Side-chain replacements in a minibinder against a Prp4p-related WD-40 protein

The target was a WD-40 repeat family protein from Mesangiospermae, related to the small nuclear ribonucleoprotein Prp4p.

Target sequence, possibly a single domain: MKTKYCGVLGVSFSPNKYHLVTGGEDNTCRVWDLRKKKSLYTIPAHSKLISQVKFEPQEGYFLVTASSDMTSKVWSGRDFKPVKTLSGHEAKVNSLDISEDAQYIVTVSHDWTIKLWRGSSNGGEDRMDMD

Starting minibinder sequence: MLYLEIYDKDGDLLKRAELDPEKLPASVTLKDGDKIKAFAVVYKDNTITAFSADPSDEFRVKLVDEN

Folding the sequences together gives this model.
């Protein structure tokens, strides 16, 4: 039984250096405490594997996951609760990134598109604009 | 107004798309005769670089905010 070490496909360090997140073939996003070197959370993030995870680069106020379930999801960087689902791609989402000012999220998909989504509108506050 | 500009590995502009920041999410199609699927994306220095499944087909995408 090897399910504990299903492949890890994405990793991101929080810019505050306290957390590491991983995502992969078990459809979960795992949150690790870097100072204690132990797992804090397992987020059952998606219905299919997670191809990438990334923290917002300034303060880590949110993180984004990209999945073969054709969605990306935004999670709070403080309590790791769901913020919103980025729906619209018509095939698996391979990769994502977040602009340096955290205002934009970019995703790429096997549906032949790059999509641009709104991120934070408040310049790195610890919650995402819900407009 | 936002613009998304896609460049090939030699620095030649492949596509420029106008994006309305009030109408996000917005979408830009990568297949323009070549049908290249982006495999990964990196956003750094106001520049988005997209990688295809064929490593020789690196595209560069630039987000330009012209107020």
């Amino acid at each position: 039984m090897k399910t504990k070490y299903c492949g890890v496909l994405g990793v991101s360090f929080s810019p505050n250096k306290y957390h590491l997140v991983t995502g992969g073939e078990d459809n979960t996003c795992r949150v690790w405490d870097l100072r204690k070197k132990k797992s804090l959370y397992t987020i059952p993030a998606h219905s299919k594997l997670i191809s990438q995870v990334k923290f917002e680069p300034q303060e880590g106020y949110f993180l984004v996951t990209a999945s073969s379930d054709m969605t990306s999801k935004v999670w709070s960087g403080r309590d790791f609760k769901p913020v919103k689902t980025l729906s619209g791609h018509e095939a698996k989402v391979n990769s994502l990134d977040i602009s340096e000012d955290a205002q934009y999220i970019v995703t790429v998909s096997h549906d032949w598109t790059i999509k641009l989504w709104r991120g934070s509108s408040n310049g790195g506050e610890d919650r995402m604009d819900m407009d | 107004m936002l613009y998304l500009e896609i460049y090939d590995k030699d620095g030649d502009l492949l596509k420029r798309a106008e994006l309305d920041p009030e109408k996000l999410p917005a979408s830009v199609t990568l297949k323009d005769g070549d049908k290249i699927k982006a495999f990964a994306v990196v956003y750094k220095d106001n520049t988005i670089t997209a990688f295809s499944a064929d490593p020789s087909d690196e595209f560069r995408v630039k987000l330009v905010d012209e107020n």

All structures and effects on binding described here were computed, and none was measured.

The first variant, L30I, was predicted to associate with the target far less readily than the starting design, which served as the initial reference. Binder loop residue L30 had made a backbone hydrogen bond with target W112 and rested against W112 and I114. With isoleucine, the binder could not be placed reliably. Branching next to the backbone may have been a poor fit for this loop.

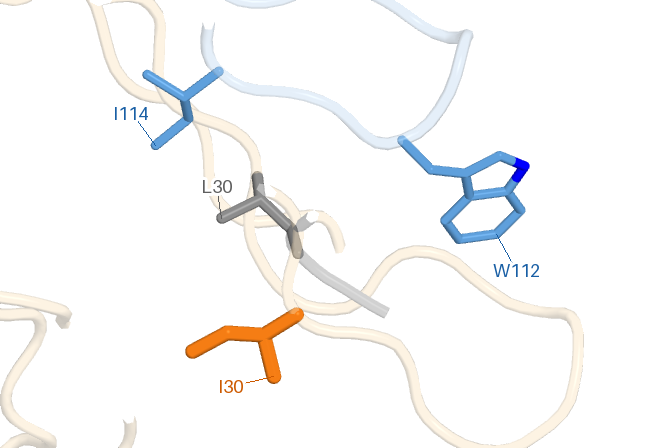
L30I laid onto the earlier pose, with the old side chain in gray, the new one in orange, and target W112 and I114 in blue. Here and below, any dashes link polar atoms that lie close in one sampled model; the text follows the consensus of the predictions, so the two can differ.

The I48F variant was expected to bind more avidly than the reference. On the binder's fourth strand, I48 had touched only target V106, whereas phenylalanine also reached D97, I98, S99 and Y104. Binder Y43 picked up a contact with target E100 as well. The larger, flat ring probably covered surface that isoleucine had left open. This variant became the reference.

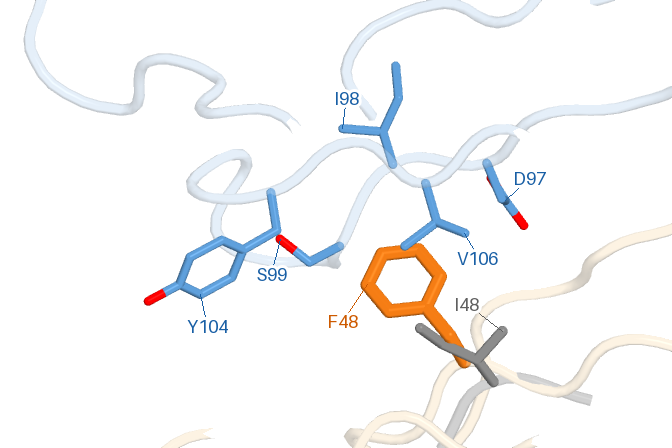
I48F with target D97, I98, S99, Y104 and V106.

Against that baseline, L24W/T29R lowered predicted affinity. In the binder's loop, W24 kept the leucine's contacts with target Y104, L116 and R118 and added W117. R29 lay against target T113 and hydrogen bonded to the D111 backbone, where threonine had only grazed the surface. Binder P25 also gained target K115, but binder L2 lost Y104 and binder P21 lost its hydrogen bond to R118. The bulkier residues may have shifted the loop at the expense of more useful contacts.

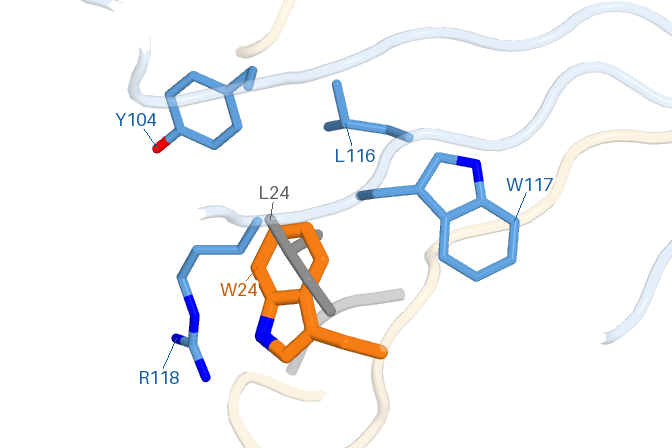
L24W with target Y104, L116, W117 and R118.

The computed binding call for L30M/V42A was a loss. Methionine held no lasting contact, giving up the leucine's backbone bond to target W112 and its packing against I114. Position 42, on the binder's third strand, only brushed target D97 either way. That made L30M the likelier cause, although alanine could also have weakened the strand.

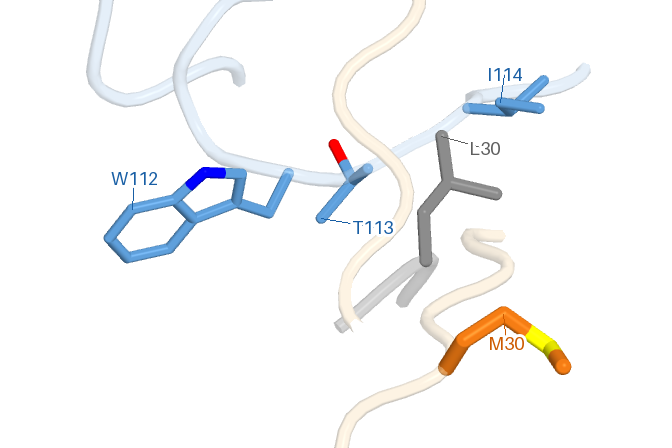
L30M with target W112, T113 and I114.

L24M appeared to leave modelled affinity lower. Leucine had spanned target Y104, L116 and R118, but methionine kept only L116, and binder L2 again came away from Y104. Both side chains are hydrophobic and similar in size, which suggested that leucine's forked shape mattered.

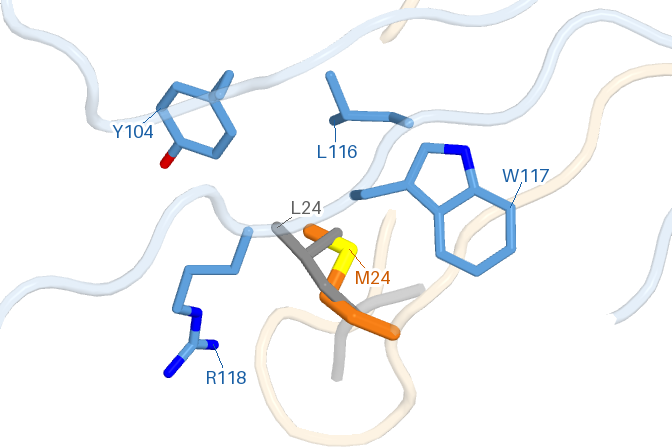
L24M with target Y104, L116, W117 and R118.

S27D/D57L came out as a large predicted improvement. Binder loop residue S27 had hydrogen bonded to target K115, and aspartate turned that into a salt bridge. Another salt bridge appeared between binder E22 and target R118. Position 57, in another binder loop, had no stable target contact before or after. Pairing acids with the target's basic residues was the most plausible explanation, but neither replacement was tested alone. Both joined I48F in the new reference.

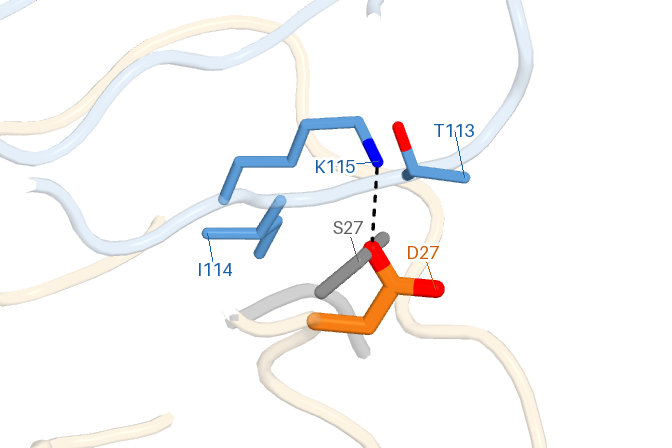
S27D with target T113, I114 and K115.

The L2Q variant was predicted to associate far less readily than this reference. On the binder's first strand, glutamine still lay against target Y104 and even added a hydrogen bond to it, but binder L63 lost contact with target L116. A polar amide probably disturbed the hydrophobic cluster there, at a cost the new bond could not repay.

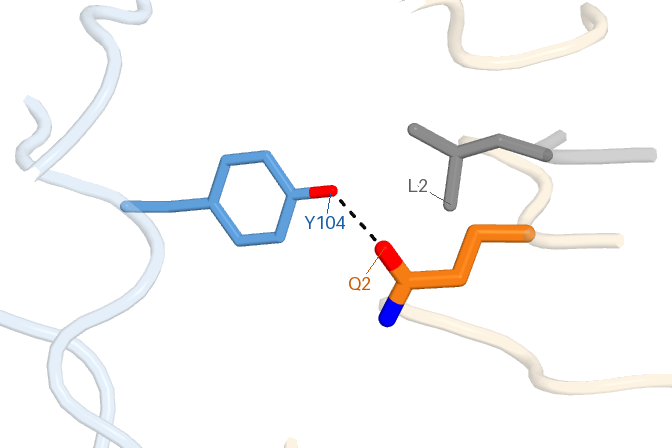
L2Q with target Y104.

K35I/A38T was expected to bind much less avidly than the reference. Binder loop residues K35 and A38 had leaned on target W112 and I114, respectively, and the variant gave no trustworthy bound arrangement. Isoleucine lacks lysine's reach along an aromatic ring, and threonine needs more room than alanine, so either could have been responsible.

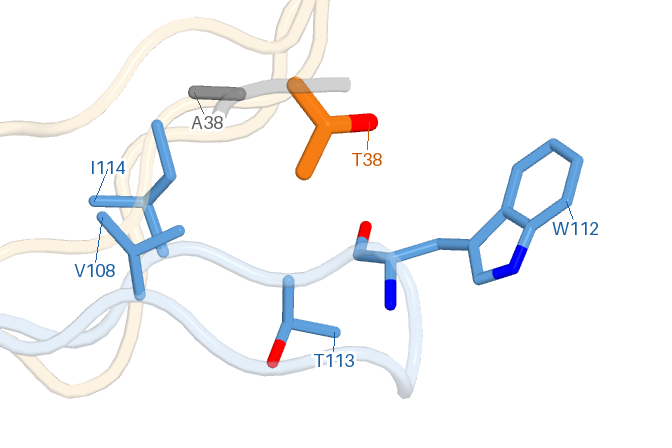
A38T laid onto the earlier pose, with target V108, W112, T113 and I114.

Relative to the reference, L19I sharply lowered computed affinity. Leucine in this binder loop had sat against target L116, which isoleucine hardly reached. The bridge from binder E22 to target R118 and the contact of binder K35 with target W112 also disappeared. Moving a single branch point seemed enough to unsettle other parts of the interface.

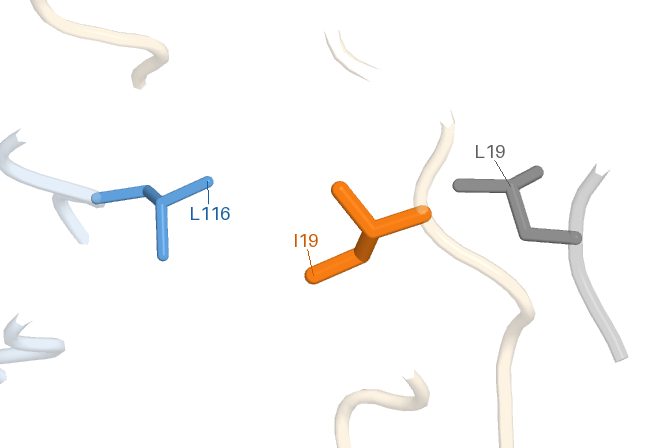
L19I with target L116, the old binder laid onto the new pose.

For L24M/I36E, the binding prediction was a heavy loss. Binder loop residue I36 had covered target I114, while L24 had contacted Y104, L116 and R118. No dependable complex emerged for the variant. L24M had already been unfavorable in an earlier background, and putting a carboxylate against hydrophobic I114 plausibly added to the damage.

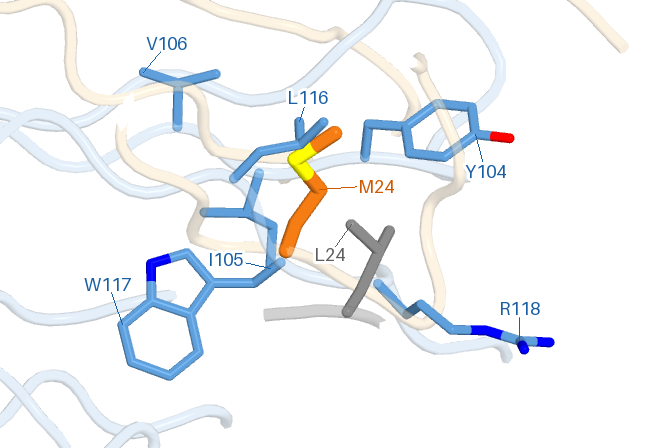
L24M laid onto the earlier pose, with target Y104, V106, L116, W117 and R118 among the residues drawn.

I36R/K37S seemed to leave predicted affinity far lower. R36 gave up target I114 and only skimmed W112. Its loop neighbor S37 kept the lysine's contact with W112 and added target H110, and the backbone of binder A38 gained a hydrogen bond to target N94, but the E22 bridge to target R118 was lost. Removing hydrophobic cover from I114 would fit both charged replacements at position 36, though neither was isolated.

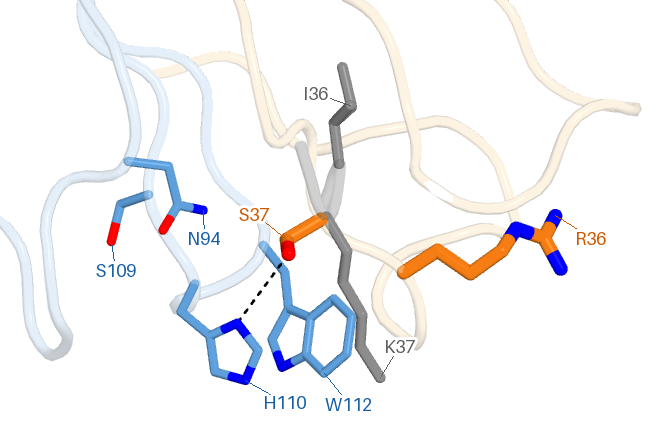
I36R/K37S with target N94, S109, H110 and W112, the old binder laid onto the new pose.

A38F/A40L registered as a severe impairment in modelled binding. Binder A38 had nestled against target I114, and A40, on the third strand, had lightly touched S95 and V108. The variant had no reliable placement. Two large side chains may simply not have fitted where the binder's backbone ran close to the target.

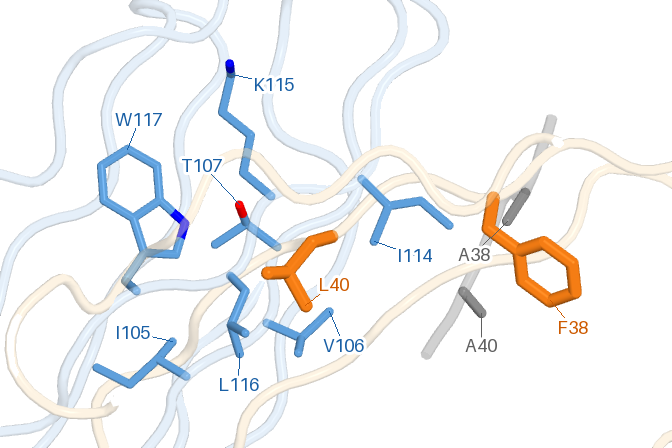
A38F/A40L laid onto the earlier pose, with target I105 to T107 and I114 to W117.

The L24K/Y43V variant was computed to associate far less readily than the reference. Y43, on the binder's third strand, had made a backbone hydrogen bond to target D97 and stretched along D97 to E100. Valine would cover much less of that stretch, while lysine at 24 would bring a charge close to target L116 and the like-charged R118. These remained inferences, since the bound geometry was uncertain.

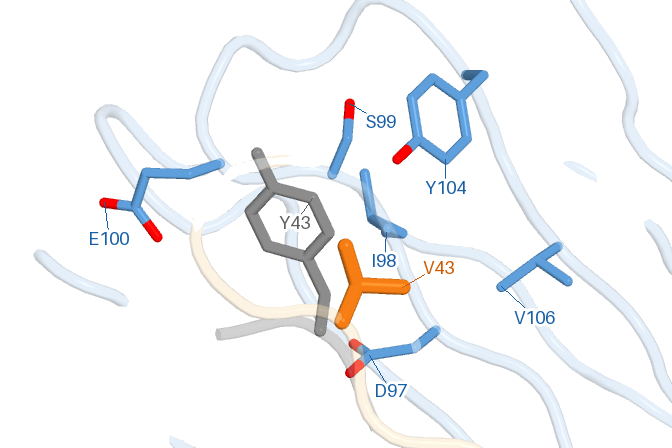
Y43V with target D97 to E100, Y104 and V106.

L24M/A38V was expected to bind far less avidly than the reference. The binder adopted a different pose, in which neither new residue kept a consistent target contact. Position 24 thus lost target Y104, L116 and R118, and position 38 lost I114. Disturbing both loop anchors together may have made the original arrangement untenable.

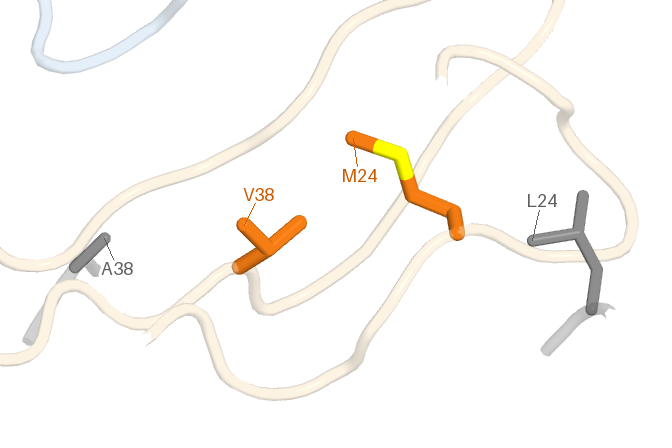
L24M/A38V with the old binder laid onto the new pose and no target residue close enough to draw.

Compared with the reference, L2A/K37R greatly reduced predicted affinity. Binder L2 had contacted target Y104 and binder K37 had contacted W112, and the variant could not be positioned with confidence. Alanine removes most of leucine's hydrophobic surface, so the result echoed L2Q, but the broader arginine headgroup could also have contributed.

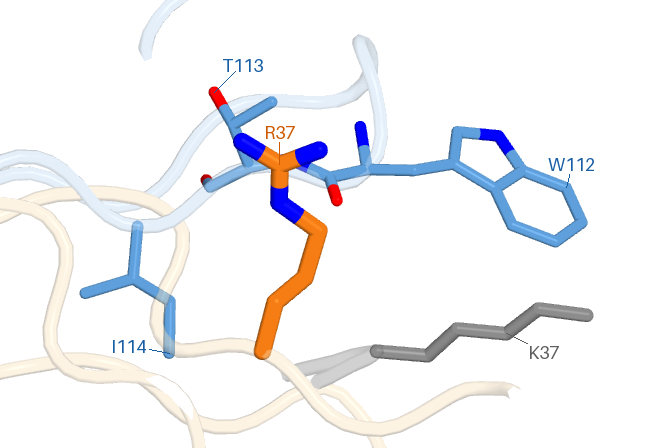
K37R laid onto the earlier pose, with target W112, T113 and I114.

The computed call for L24F/V41Y was a large loss of binding. V41, on the binder's third strand, had hydrogen bonded through its backbone to target S95 and fitted among S95, L96, V106 and V108. No convincing complex was obtained. Tyrosine was probably too large for that spot, and phenylalanine may have fitted poorly where L24 had met target Y104, L116 and R118.

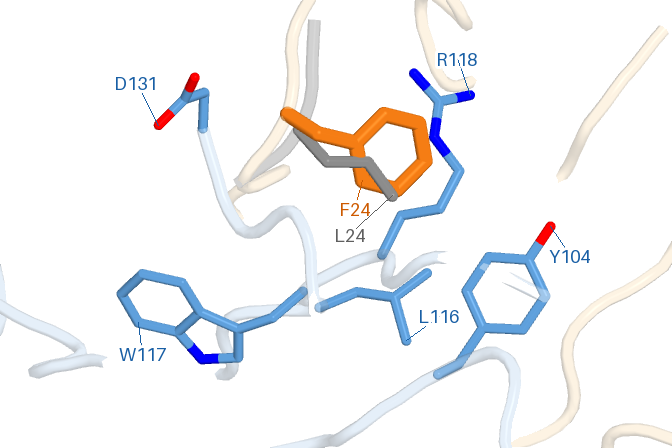
L24F with target Y104, L116, W117, R118 and D131.

L24V appeared to leave modelled affinity much lower. The shorter side chain lost target Y104 and L116 and only grazed W117 and R118, and binder E22 lost its salt bridge to R118. Binder P25 and D27 gained packing against target K115, and the A38 backbone bonded to target N94, but these did not compensate. Valine apparently lacked the reach this position needed.

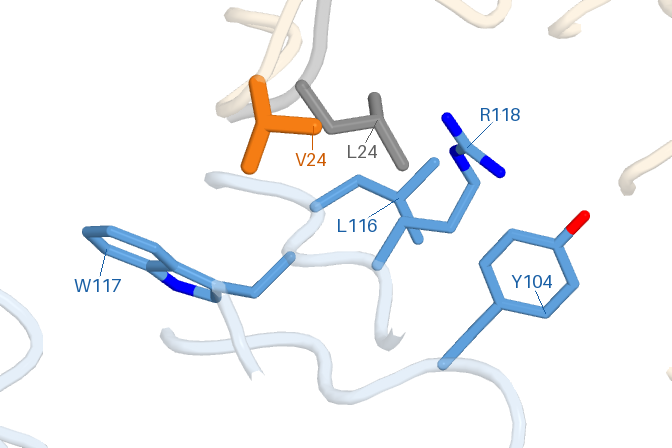
L24V with target Y104, L116, W117 and R118.

A38I/F48I came out as a major predicted impairment. It removed the binder ring that had spanned target D97 to S99, Y104 and V106, and enlarged the small residue facing I114. The resulting pose was unreliable. Undoing the favorable I48F probably explained part of the drop, with crowding at position 38 a possible addition.

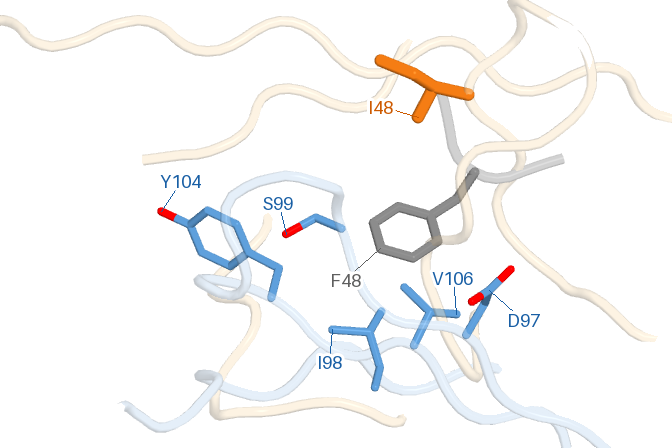
F48I laid onto the earlier pose, with target D97, I98, S99, Y104 and V106.

The D27E/A38T variant was predicted to associate far less readily than the reference. Binder D27 had paired with target K115 and A38 had touched I114, but the variant yielded no credible pose for comparison. Glutamate preserves the charge while carrying it farther out. Suspicion fell more on A38T, since every variant that enlarged A38 fared badly, though always alongside another replacement.

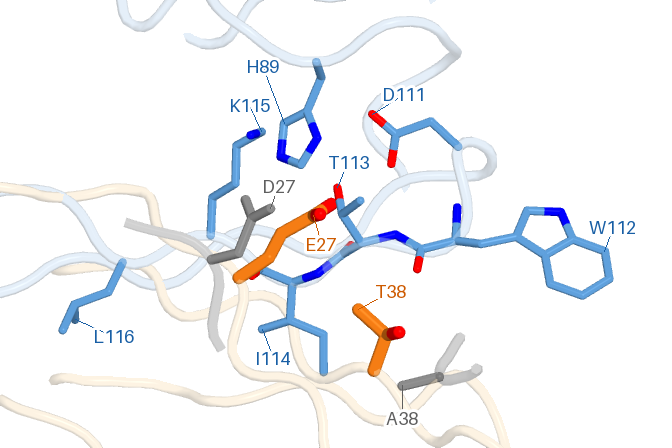
D27E/A38T laid onto the earlier pose, with target H89 and D111 to L116.

The best design overall was therefore S27D/I48F/D57L, which had a confidently modelled interface and was predicted to bind far better than the start.

Final sequence: MLYLEIYDKDGDLLKRAELDPEKLPADVTLKDGDKIKAFAVVYKDNTFTAFSADPSLEFRVKLVDEN

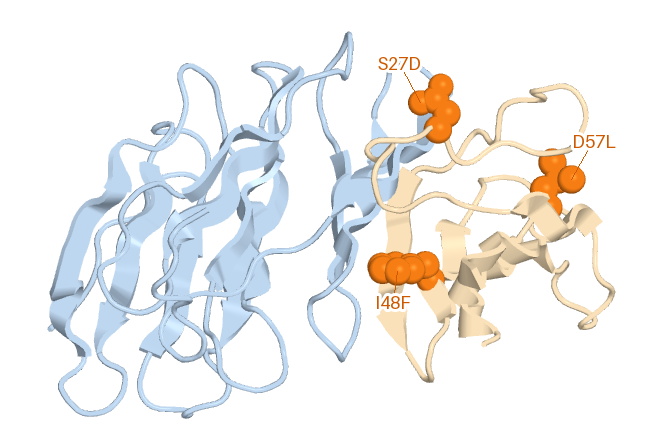
The final complex, with the target in pale blue, the binder in pale orange, and the S27D, I48F and D57L side chains as orange spheres.

For this target, the predictions favored closely fitted hydrophobic cover over its strand residues Y104, V106, V108, I114 and L116. On the binder, that meant leucines at 2, 19, 24 and 63 around Y104 and L116, isoleucine at 36 and a small alanine at 38 against I114, and a compact valine at 41. Aromatic rings at binder positions 43 and 48 covered the target stretch from D97 to E100, and lysines at 35 and 37 lay against target W112. Backbone hydrogen bonds from binder A26, V28, V41 and Y43 aligned the chains, while acidic binder residues at 22 and 27 met target R118 and K115.

Single replacements gave the clearest support for phenylalanine at 48 and leucine at 2, 19 and 24. Leucine was also preferred at 30 in the earlier designs, although it was not among the final contacts. The predictions argued against reshaping those leucines, even conservatively, and against putting polar groups into the hydrophobic patch. Less directly, the paired replacements argued against charge at 36, added bulk at 38, 40 or 41, and a shorter side chain at 43. An extra hydrogen bond did not rescue any variant that had given up hydrophobic packing.